Biochemist: The target is a bacterial 4-oxalocrotonate tautomerase, possibly just one domain of it, with this sequence: MPLTVIATQGIFTPENEKKVVPELSALMLRLHGLAGNKFMTPVVIGHLNLVSPDLIFSGGTQVSAVFIEWKVPSFGFSSQQILNDYVKEATDIVVQLSNSTLSRKNVFVNVVHAVDGSWGIHGKAYNNVELIEAVKADVAY

The binder is a nanobody, which starts as: QVQLVESGGALVQPGGSLRLSCAASGFTVSFYAMRWYRQAPGKEREWVAGMISFFDITSYEDSVKGRFTISRDDARNTVYLQMNSLKPEDTAVYYCNVYKPREYWGQGTQVTVSS

This is the structural model for those sequences.
């Protein structure tokens, strides 16, 4: 389940840059009730991409911004409530990690759902049923 | 600090019912898989039931399916095990468990099913 973060270079300290992906990933797992799940935890991977301050724009105007994109199975972020909670808390996280120099208006979050059966993990294409069963197996142990 | 405290264990007759409680502190139960295990004298601890908030998934060991129900109360940060149609083989110490990312256990509560 890839997490892609794009951010204006310089809005995070070097120490805080290392916290962005871990904290946003942990939030996703918690809100889905998957914190500590031994199957899902290692497959929630992500990266932070830093972009020159000169190359990020809102309506043609240069801004400092953070873009957060999830690619997940269709059961991920599957209710408006979980989406609202994630967007609110994710915005709070990145604003806090920017030492409050980032405007909340410049945090963007979106979710992209994968086609069922297209989730490649460990050389196997998982469908939603197989992913749910893999998650459920950890509940038993 | 993570703490799990089980309660509700008692002596009951076969066919009786009990509800066990696991009061949790130091974490939010709805974020993690919550599990019940049991250990009879001289036996290894065995998994009984588990739940996660993800799709409201519950899972049960085969011998308790249809008799036991795991549930939670998020306002009280507490997990329950409702045990119906109790049998002598259900006699054990029952433990609550969470993995985060290491195992945490409660102290256990004794359930005895005897005539």

How does it sit?

Structural biologist: Every structure and binding effect we discuss is inferred by computation, not measured. Numbering runs sequentially along each chain and follows no antibody scheme.

In CDR1, Phe31 packs on target Arg30 and makes backbone hydrogen bonds with target Leu34 and Ala35, while Tyr32 rests on that same alanine. Binder Arg35 forms a salt bridge with target Asp138 and, with framework Tyr37 and Trp47, hydrogen-bonds to the backbone of the target's tail.

In CDR2, Phe54 and Phe55 cover a hydrophobic patch made of target Leu34, Phe75, Ile132 and Val135. Binder Ile52 and Ile57 lie on target Val139 and Lys136, respectively. In CDR3, Tyr99 packs on target Gly36 and Lys38, and Glu103 pairs with that lysine. Each trial is compared with the reference, the best design so far.

Biochemist: What does Tyr32Lys in CDR1 do?

Structural biologist: Predicted affinity decreases sharply. Tyrosine lies against target Ala35, whereas the lysine variant has no reliable pose. A flexible, charged chain is probably a poor substitute for a ring on that small nonpolar surface.

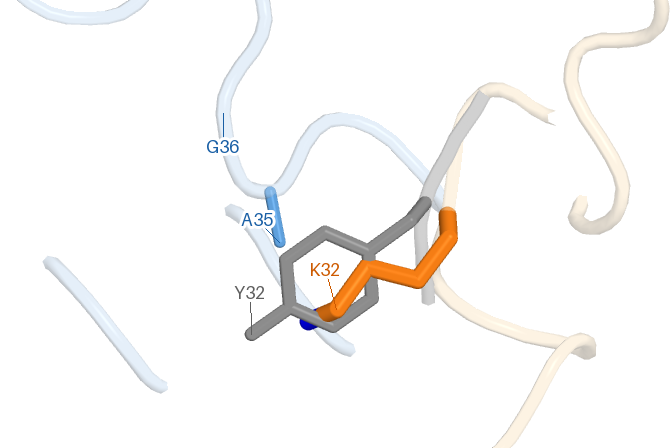
Tyr32Lys laid onto the reference pose near target Ala35 and Gly36, with the old side chain gray, the new one orange and target residues blue. Here and below, any dashes link polar atoms that lie close in one sampled model; the discussion ignores those that don't recur across predictions.

Biochemist: And Tyr32Ile together with Arg35Val, both in CDR1?

Structural biologist: Computed binding goes far down, and no convincing placement emerges. The binder gives up the ring on target Ala35 and the arginine that holds target Asp138 and Val139. Valine can make neither its salt bridge nor its side-chain hydrogen bonds, but the two edits' effects can't be separated.

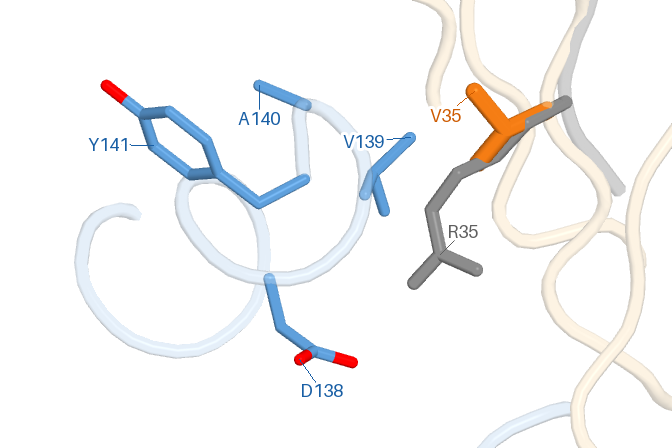
Arg35Val laid onto the reference pose beside target Asp138, Val139, Ala140 and Tyr141.

Biochemist: What about an uncharged polar residue, Tyr32Gln?

Structural biologist: The modelled interface deteriorates. The binder adopts a different pose, with the glutamine against target Gln81 instead of Ala35. That new contact apparently doesn't make up for the lost ring.

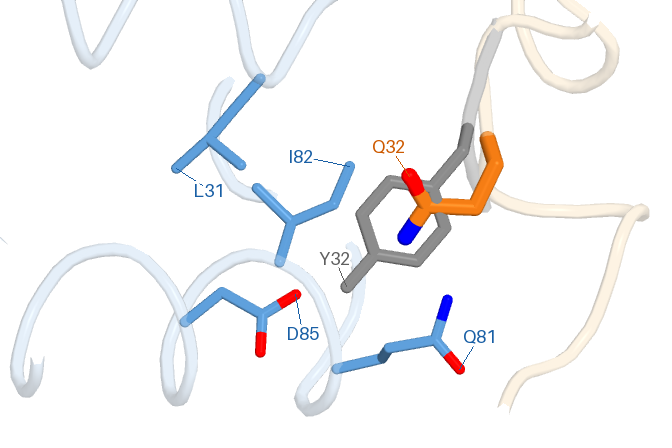
Tyr32Gln near target Leu31, Gln81, Ile82 and Asp85, with the old binder laid onto the new pose.

Biochemist: How does Ile57Thr fare in CDR2?

Structural biologist: Predicted affinity is essentially unchanged. Threonine, branched like isoleucine, still packs on target Lys136. Binder Arg35 and Tyr37 lose their hydrogen bonds to the tail's backbone, while binder Ala33 and Arg35 gain others around target Ala35 and Gly36. The changes may roughly cancel, and Ile57 stays.

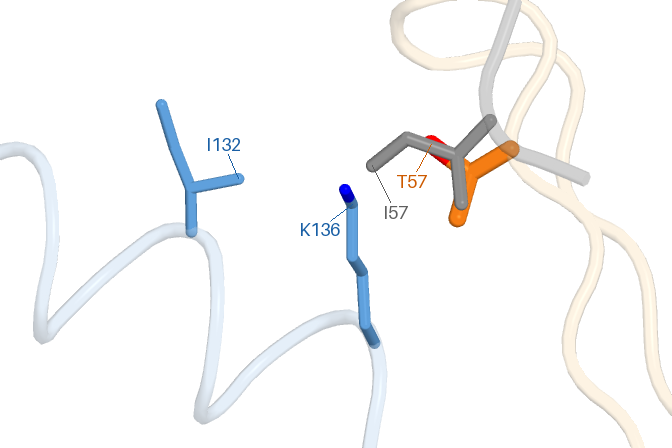
Ile57Thr beside target Ile132 and Lys136.

Biochemist: Back in CDR1, what happens with Tyr32Glu?

Structural biologist: The modelled interface deteriorates severely. Packing on target Ala35 gives way to an uncertain pose. Since both charges fare badly here, the missing ring seems more important than the sign of the charge.

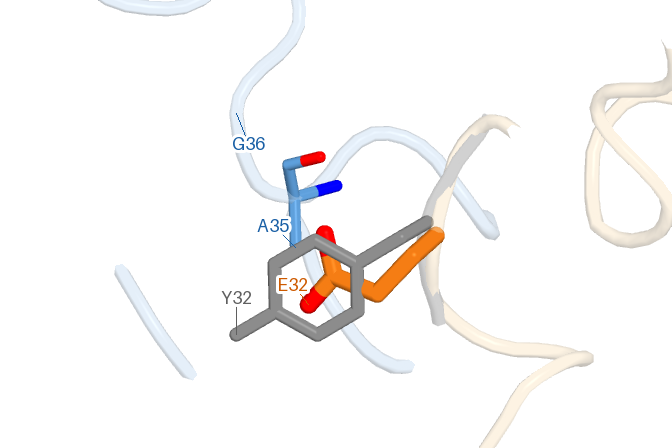
Tyr32Glu laid onto the reference pose near target Ala35 and Gly36.

Biochemist: And a glutamate in CDR2, Ile57Glu?

Structural biologist: Computed binding goes down, even though glutamate keeps the packing on target Lys136 and adds a salt bridge to it. The pose shifts, and the same hydrogen bonds to the tail disappear as with threonine, so their loss alone is no explanation. Perhaps the bridge doesn't repay the cost of stripping water from a charge beside the hydrophobic patch.

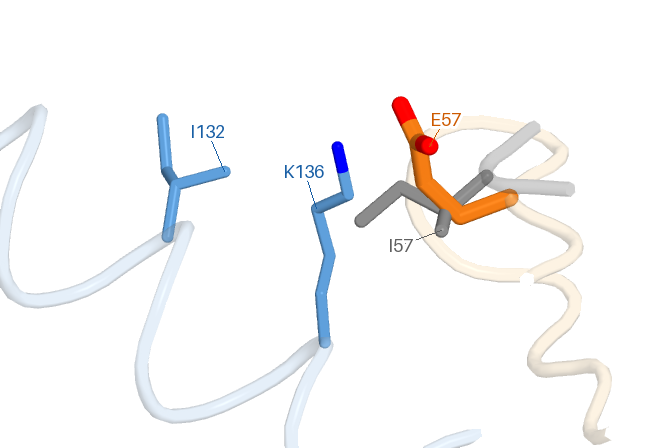
Ile57Glu beside target Ile132 and Lys136.

Biochemist: What comes of Tyr99Ser with Lys100Gly in CDR3?

Structural biologist: Predicted affinity increases, and both edits enter the reference. Tyrosine packs on target Gly36 and Lys38, whereas serine only brushes target Ala35 and Gly36. Position 100 makes no lasting contact either way, and binder Glu103 loses its salt bridge. The contacts don't explain the gain. Smaller residues might let the loop settle more easily, but neither edit can claim the credit alone.

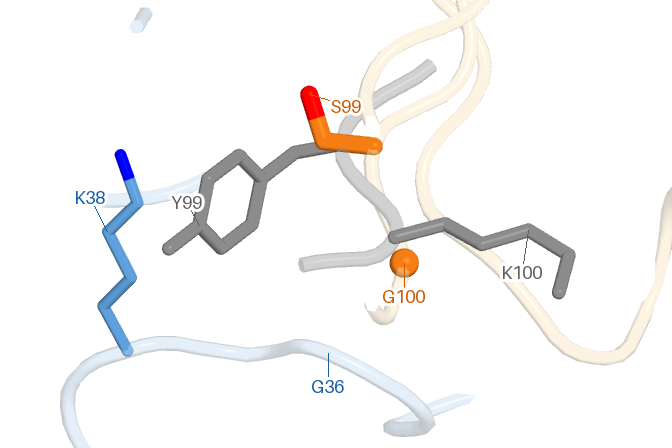
Tyr99Ser and Lys100Gly near target Gly36 and Lys38.

Biochemist: From there, what about Phe31Asn in CDR1 with Ser99Glu in CDR3?

Structural biologist: Computed binding goes down steeply, and the binder docks differently. Phe31's packing on target Arg30 and backbone bond to target Ala35 are replaced by an asparagine hydrogen bond to target Ser79. The glutamate moves onto target Arg30. Losing the ring or adding the charge could be responsible.

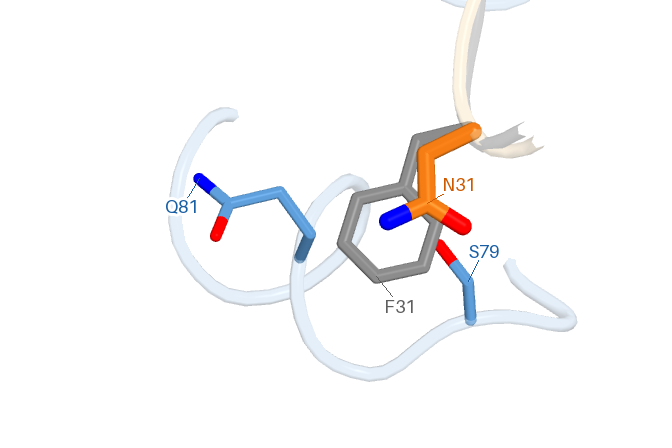
Phe31Asn near target Ser79 and Gln81, with the old binder laid onto the new pose.

Biochemist: And Ser30Gln with Arg35Met in CDR1?

Structural biologist: There is a large decrease in predicted affinity, with no dependable pose. Binder Ser30 only grazes the target, but Arg35 bonds to target Asp138 and Val139 and packs on Tyr141. Methionine offers length without that polar chemistry. I suspect the arginine matters more, although this trial doesn't isolate it.

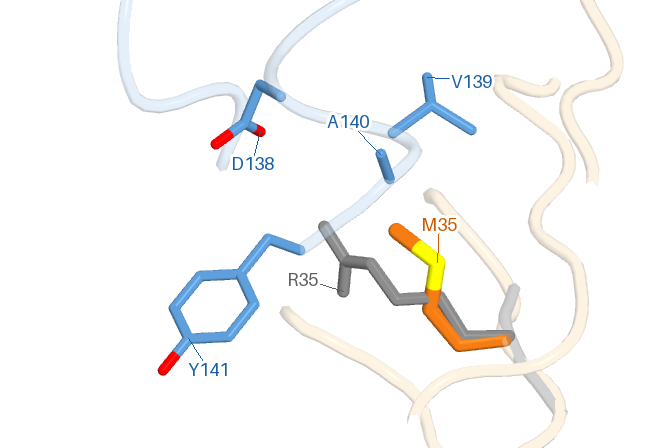
Arg35Met laid onto the reference pose beside target Asp138, Val139, Ala140 and Tyr141.

Biochemist: Suppose Tyr32Gln is combined with its neighbour, Ala33Leu?

Structural biologist: The modelled interface deteriorates greatly, leaving the binder's position unresolved. Tyrosine's packing on target Ala35 is lost, and leucine adds bulk where alanine just reaches that residue. Crowding may compound the cost of glutamine, though the single edit belongs to an earlier reference.

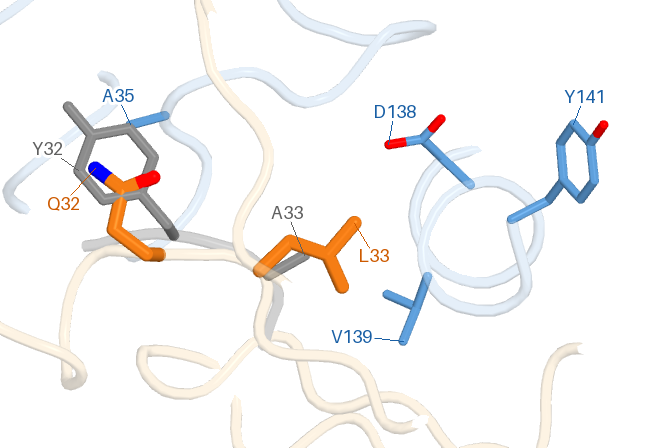
Tyr32Gln and Ala33Leu laid onto the reference pose near target Ala35, Asp138, Val139 and Tyr141.

Biochemist: What if the side chain goes altogether, with Tyr32Gly?

Structural biologist: Computed binding goes down a long way. The pose shifts, and glycine merely skims the target from Arg30 to Gly33. Binder Phe31 loses its hold on target Arg30 and Ala35, and Phe54 leaves target Val135, despite some new CDR2 packing. The tyrosine seems to help position its neighbours.

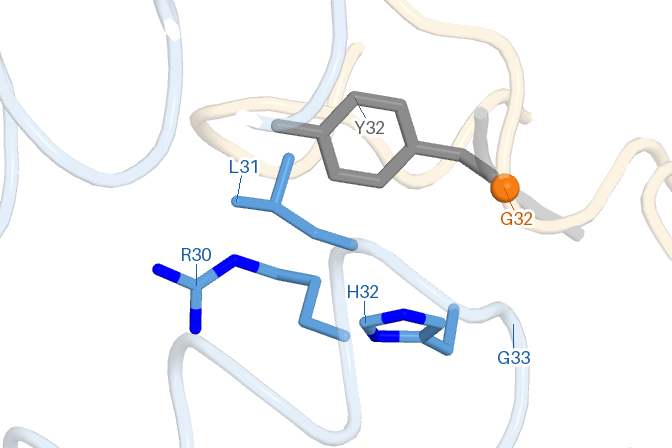
Tyr32Gly near target Arg30, Leu31, His32 and Gly33, with the old binder laid onto the new pose.

Biochemist: What does Pro101Thr do in CDR3?

Structural biologist: Computed binding holds about level. Neither residue touches the target consistently in this pose, which may explain the tolerance. Binder Phe31 gains a backbone bond to target Leu34 without evident benefit, and the reference keeps proline.

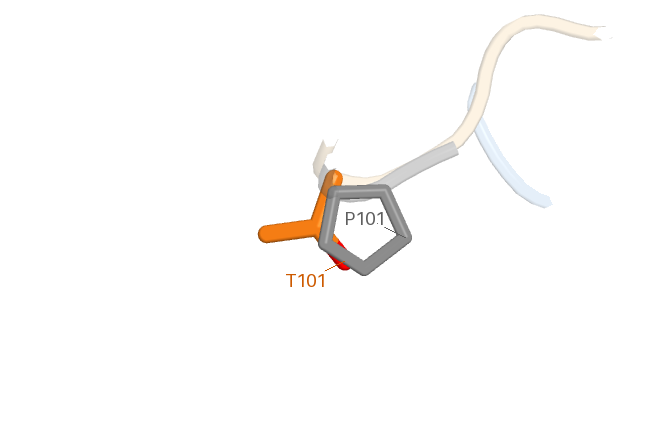
Pro101Thr, with no target residue close enough to be drawn.

Biochemist: And Phe55Leu in CDR2?

Structural biologist: The modelled interface improves, so leucine is carried forward. It packs on target Phe75 and Ile132, just as phenylalanine does. The partners alone don't reveal why it helps, but a smaller aliphatic side chain may fit between them more comfortably than a rigid ring.

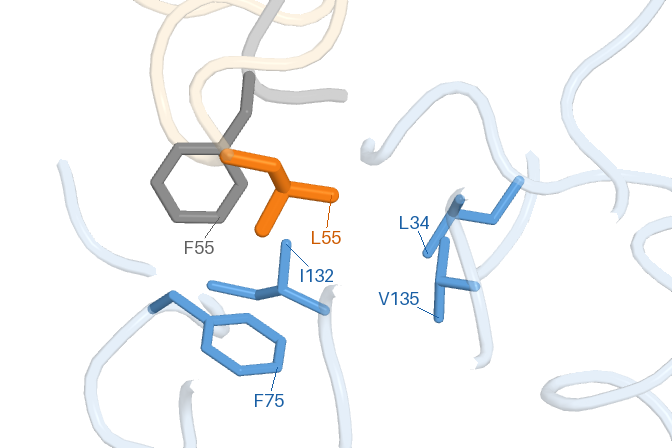
Phe55Leu among target Leu34, Phe75, Ile132 and Val135.

Biochemist: How about Ala33Val in CDR1 with Ser53Gly in CDR2?

Structural biologist: Predicted affinity decreases drastically, and the variant finds no trustworthy pose. In this reference, binder Ala33 lightly touches target Gly33, and Ser53 has no persistent contact. Such sparse contacts explain little. Valine could crowd CDR1, or glycine could loosen CDR2.

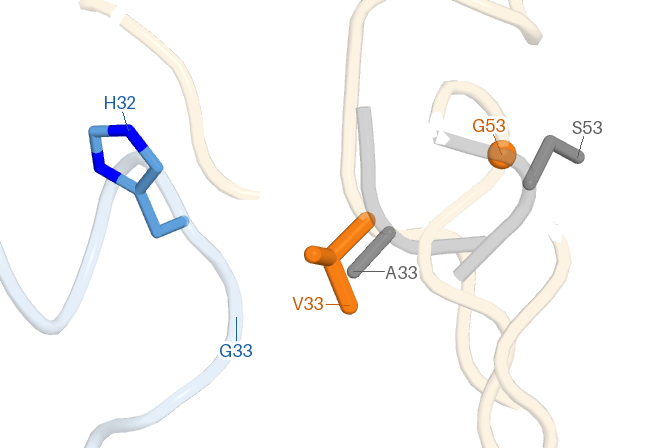
Ala33Val and Ser53Gly laid onto the reference pose near target His32 and Gly33.

Biochemist: What does leucine do at position 54, with Phe54Leu?

Structural biologist: Here the modelled interface deteriorates. Phe54 now packs on target His32, a different partner from those at the start, while leucine makes only glancing contact with target Ser78. Binder Trp47 also leaves target Ala140, and gains at binder Thr28 and Leu55 don't compensate. This position seems to need the ring's reach and flat face.

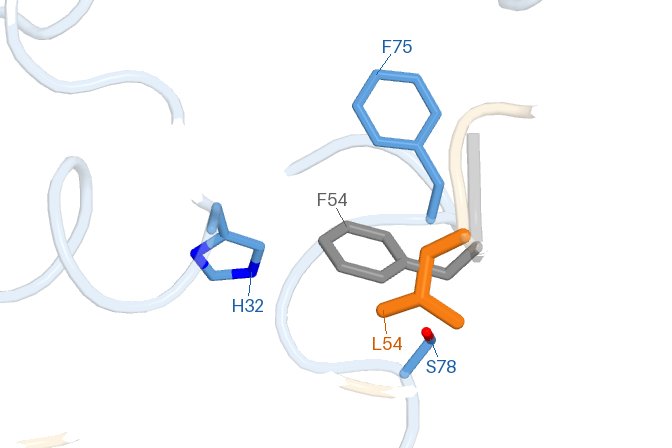
Phe54Leu near target His32, Phe75 and Ser78.

Biochemist: And Ala33Val by itself?

Structural biologist: Computed binding goes down, though less than with Ser53Gly included, suggesting that glycine adds to the damage in that pair. Valine exchanges alanine's faint contact for a backbone bond to target Ala35 and packing on target Asn37. More contact is no help here, perhaps because the branched side chain alters how CDR1 sits.

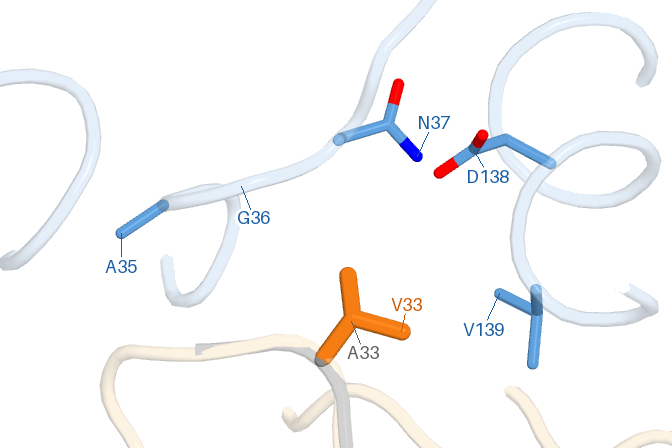
Ala33Val near target Ala35, Gly36, Asn37, Asp138 and Val139, with the old binder laid onto the new pose.

Biochemist: Returning to CDR2, what about Leu55Met?

Structural biologist: Predicted affinity increases, and methionine joins the reference. It retains target Phe75 and Ile132 and also reaches Val135. Its longer, unbranched chain probably fills the patch better, outweighing the loss of binder Trp47's packing on target Ala140.

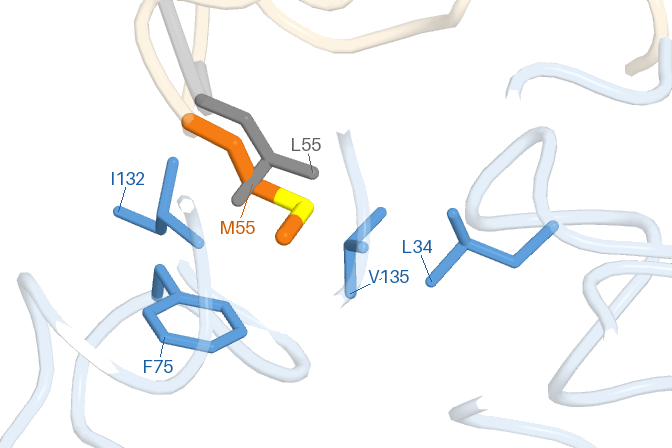
Leu55Met among target Leu34, Phe75, Ile132 and Val135.

Biochemist: What happens with Tyr32Phe in CDR1?

Structural biologist: Computed binding goes down. In this reference, Tyr32 packs on target Gln81 and Ile82 and hydrogen-bonds to Asp85 and the backbone of Gln81. With phenylalanine the pose shifts, returning the ring to target Ala35 and binder Phe31 to target Arg30, while binder Thr28 loses its bond to Gln81. Only a hydroxyl is removed, so it probably helps anchor CDR1 on that helix.

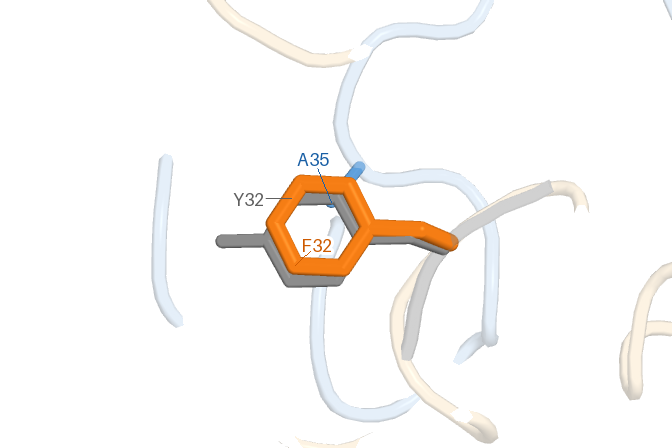
Tyr32Phe beside target Ala35, with the old binder laid onto the new pose.

Biochemist: Which design is best overall?

Structural biologist: The one carrying Phe55Met, Tyr99Ser and Lys100Gly. Its predicted affinity increases greatly over the start, and its interface is modelled with confidence. Its sequence is: QVQLVESGGALVQPGGSLRLSCAASGFTVSFYAMRWYRQAPGKEREWVAGMISFMDITSYEDSVKGRFTISRDDARNTVYLQMNSLKPEDTAVYYCNVSGPREYWGQGTQVTVSS

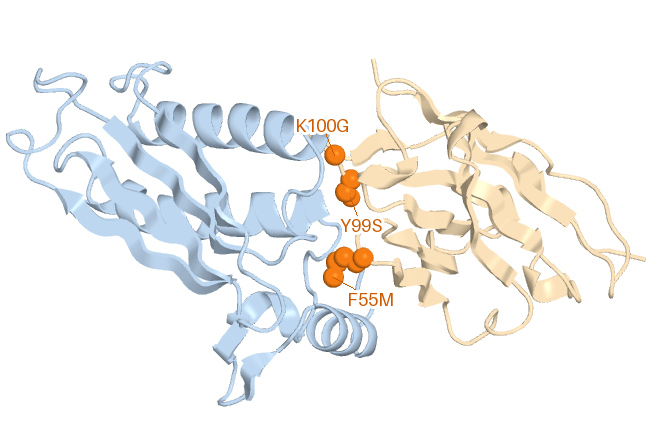
The whole final complex, with the target pale blue, the binder pale orange and side chains that differ from the start as orange spheres.

Biochemist: So what does this target want from a binder?

Structural biologist: The predictions favor a CDR1 seated around the target's Gln81 helix. Binder Tyr32 supplies both a ring and a hydroxyl there, Phe31 packs on target Ser79 and Gln81, and Thr28 adds a backbone hydrogen bond.

In CDR2, they favor an aromatic residue at 54 against target His32, and a flexible hydrophobic one at 55, with methionine ahead of leucine and phenylalanine. Position 57, beside target Ile132 and Lys136, suits isoleucine and tolerates threonine in the starting design.

Binder Arg35 and Trp47 pack on target Tyr141, and binder Ser59 on target Val139. The arginine looks worth keeping, although it is only ever replaced alongside another edit. In CDR3, small residues at 99 and 100 are favored as a pair, and Pro101 ends up against target Arg30, Asp85 and Glu89.

The predictions argue against replacing Tyr32, enlarging Ala33, swapping Phe54 for leucine or placing glutamate at 57, even where the edit brings a new salt bridge or hydrogen bond.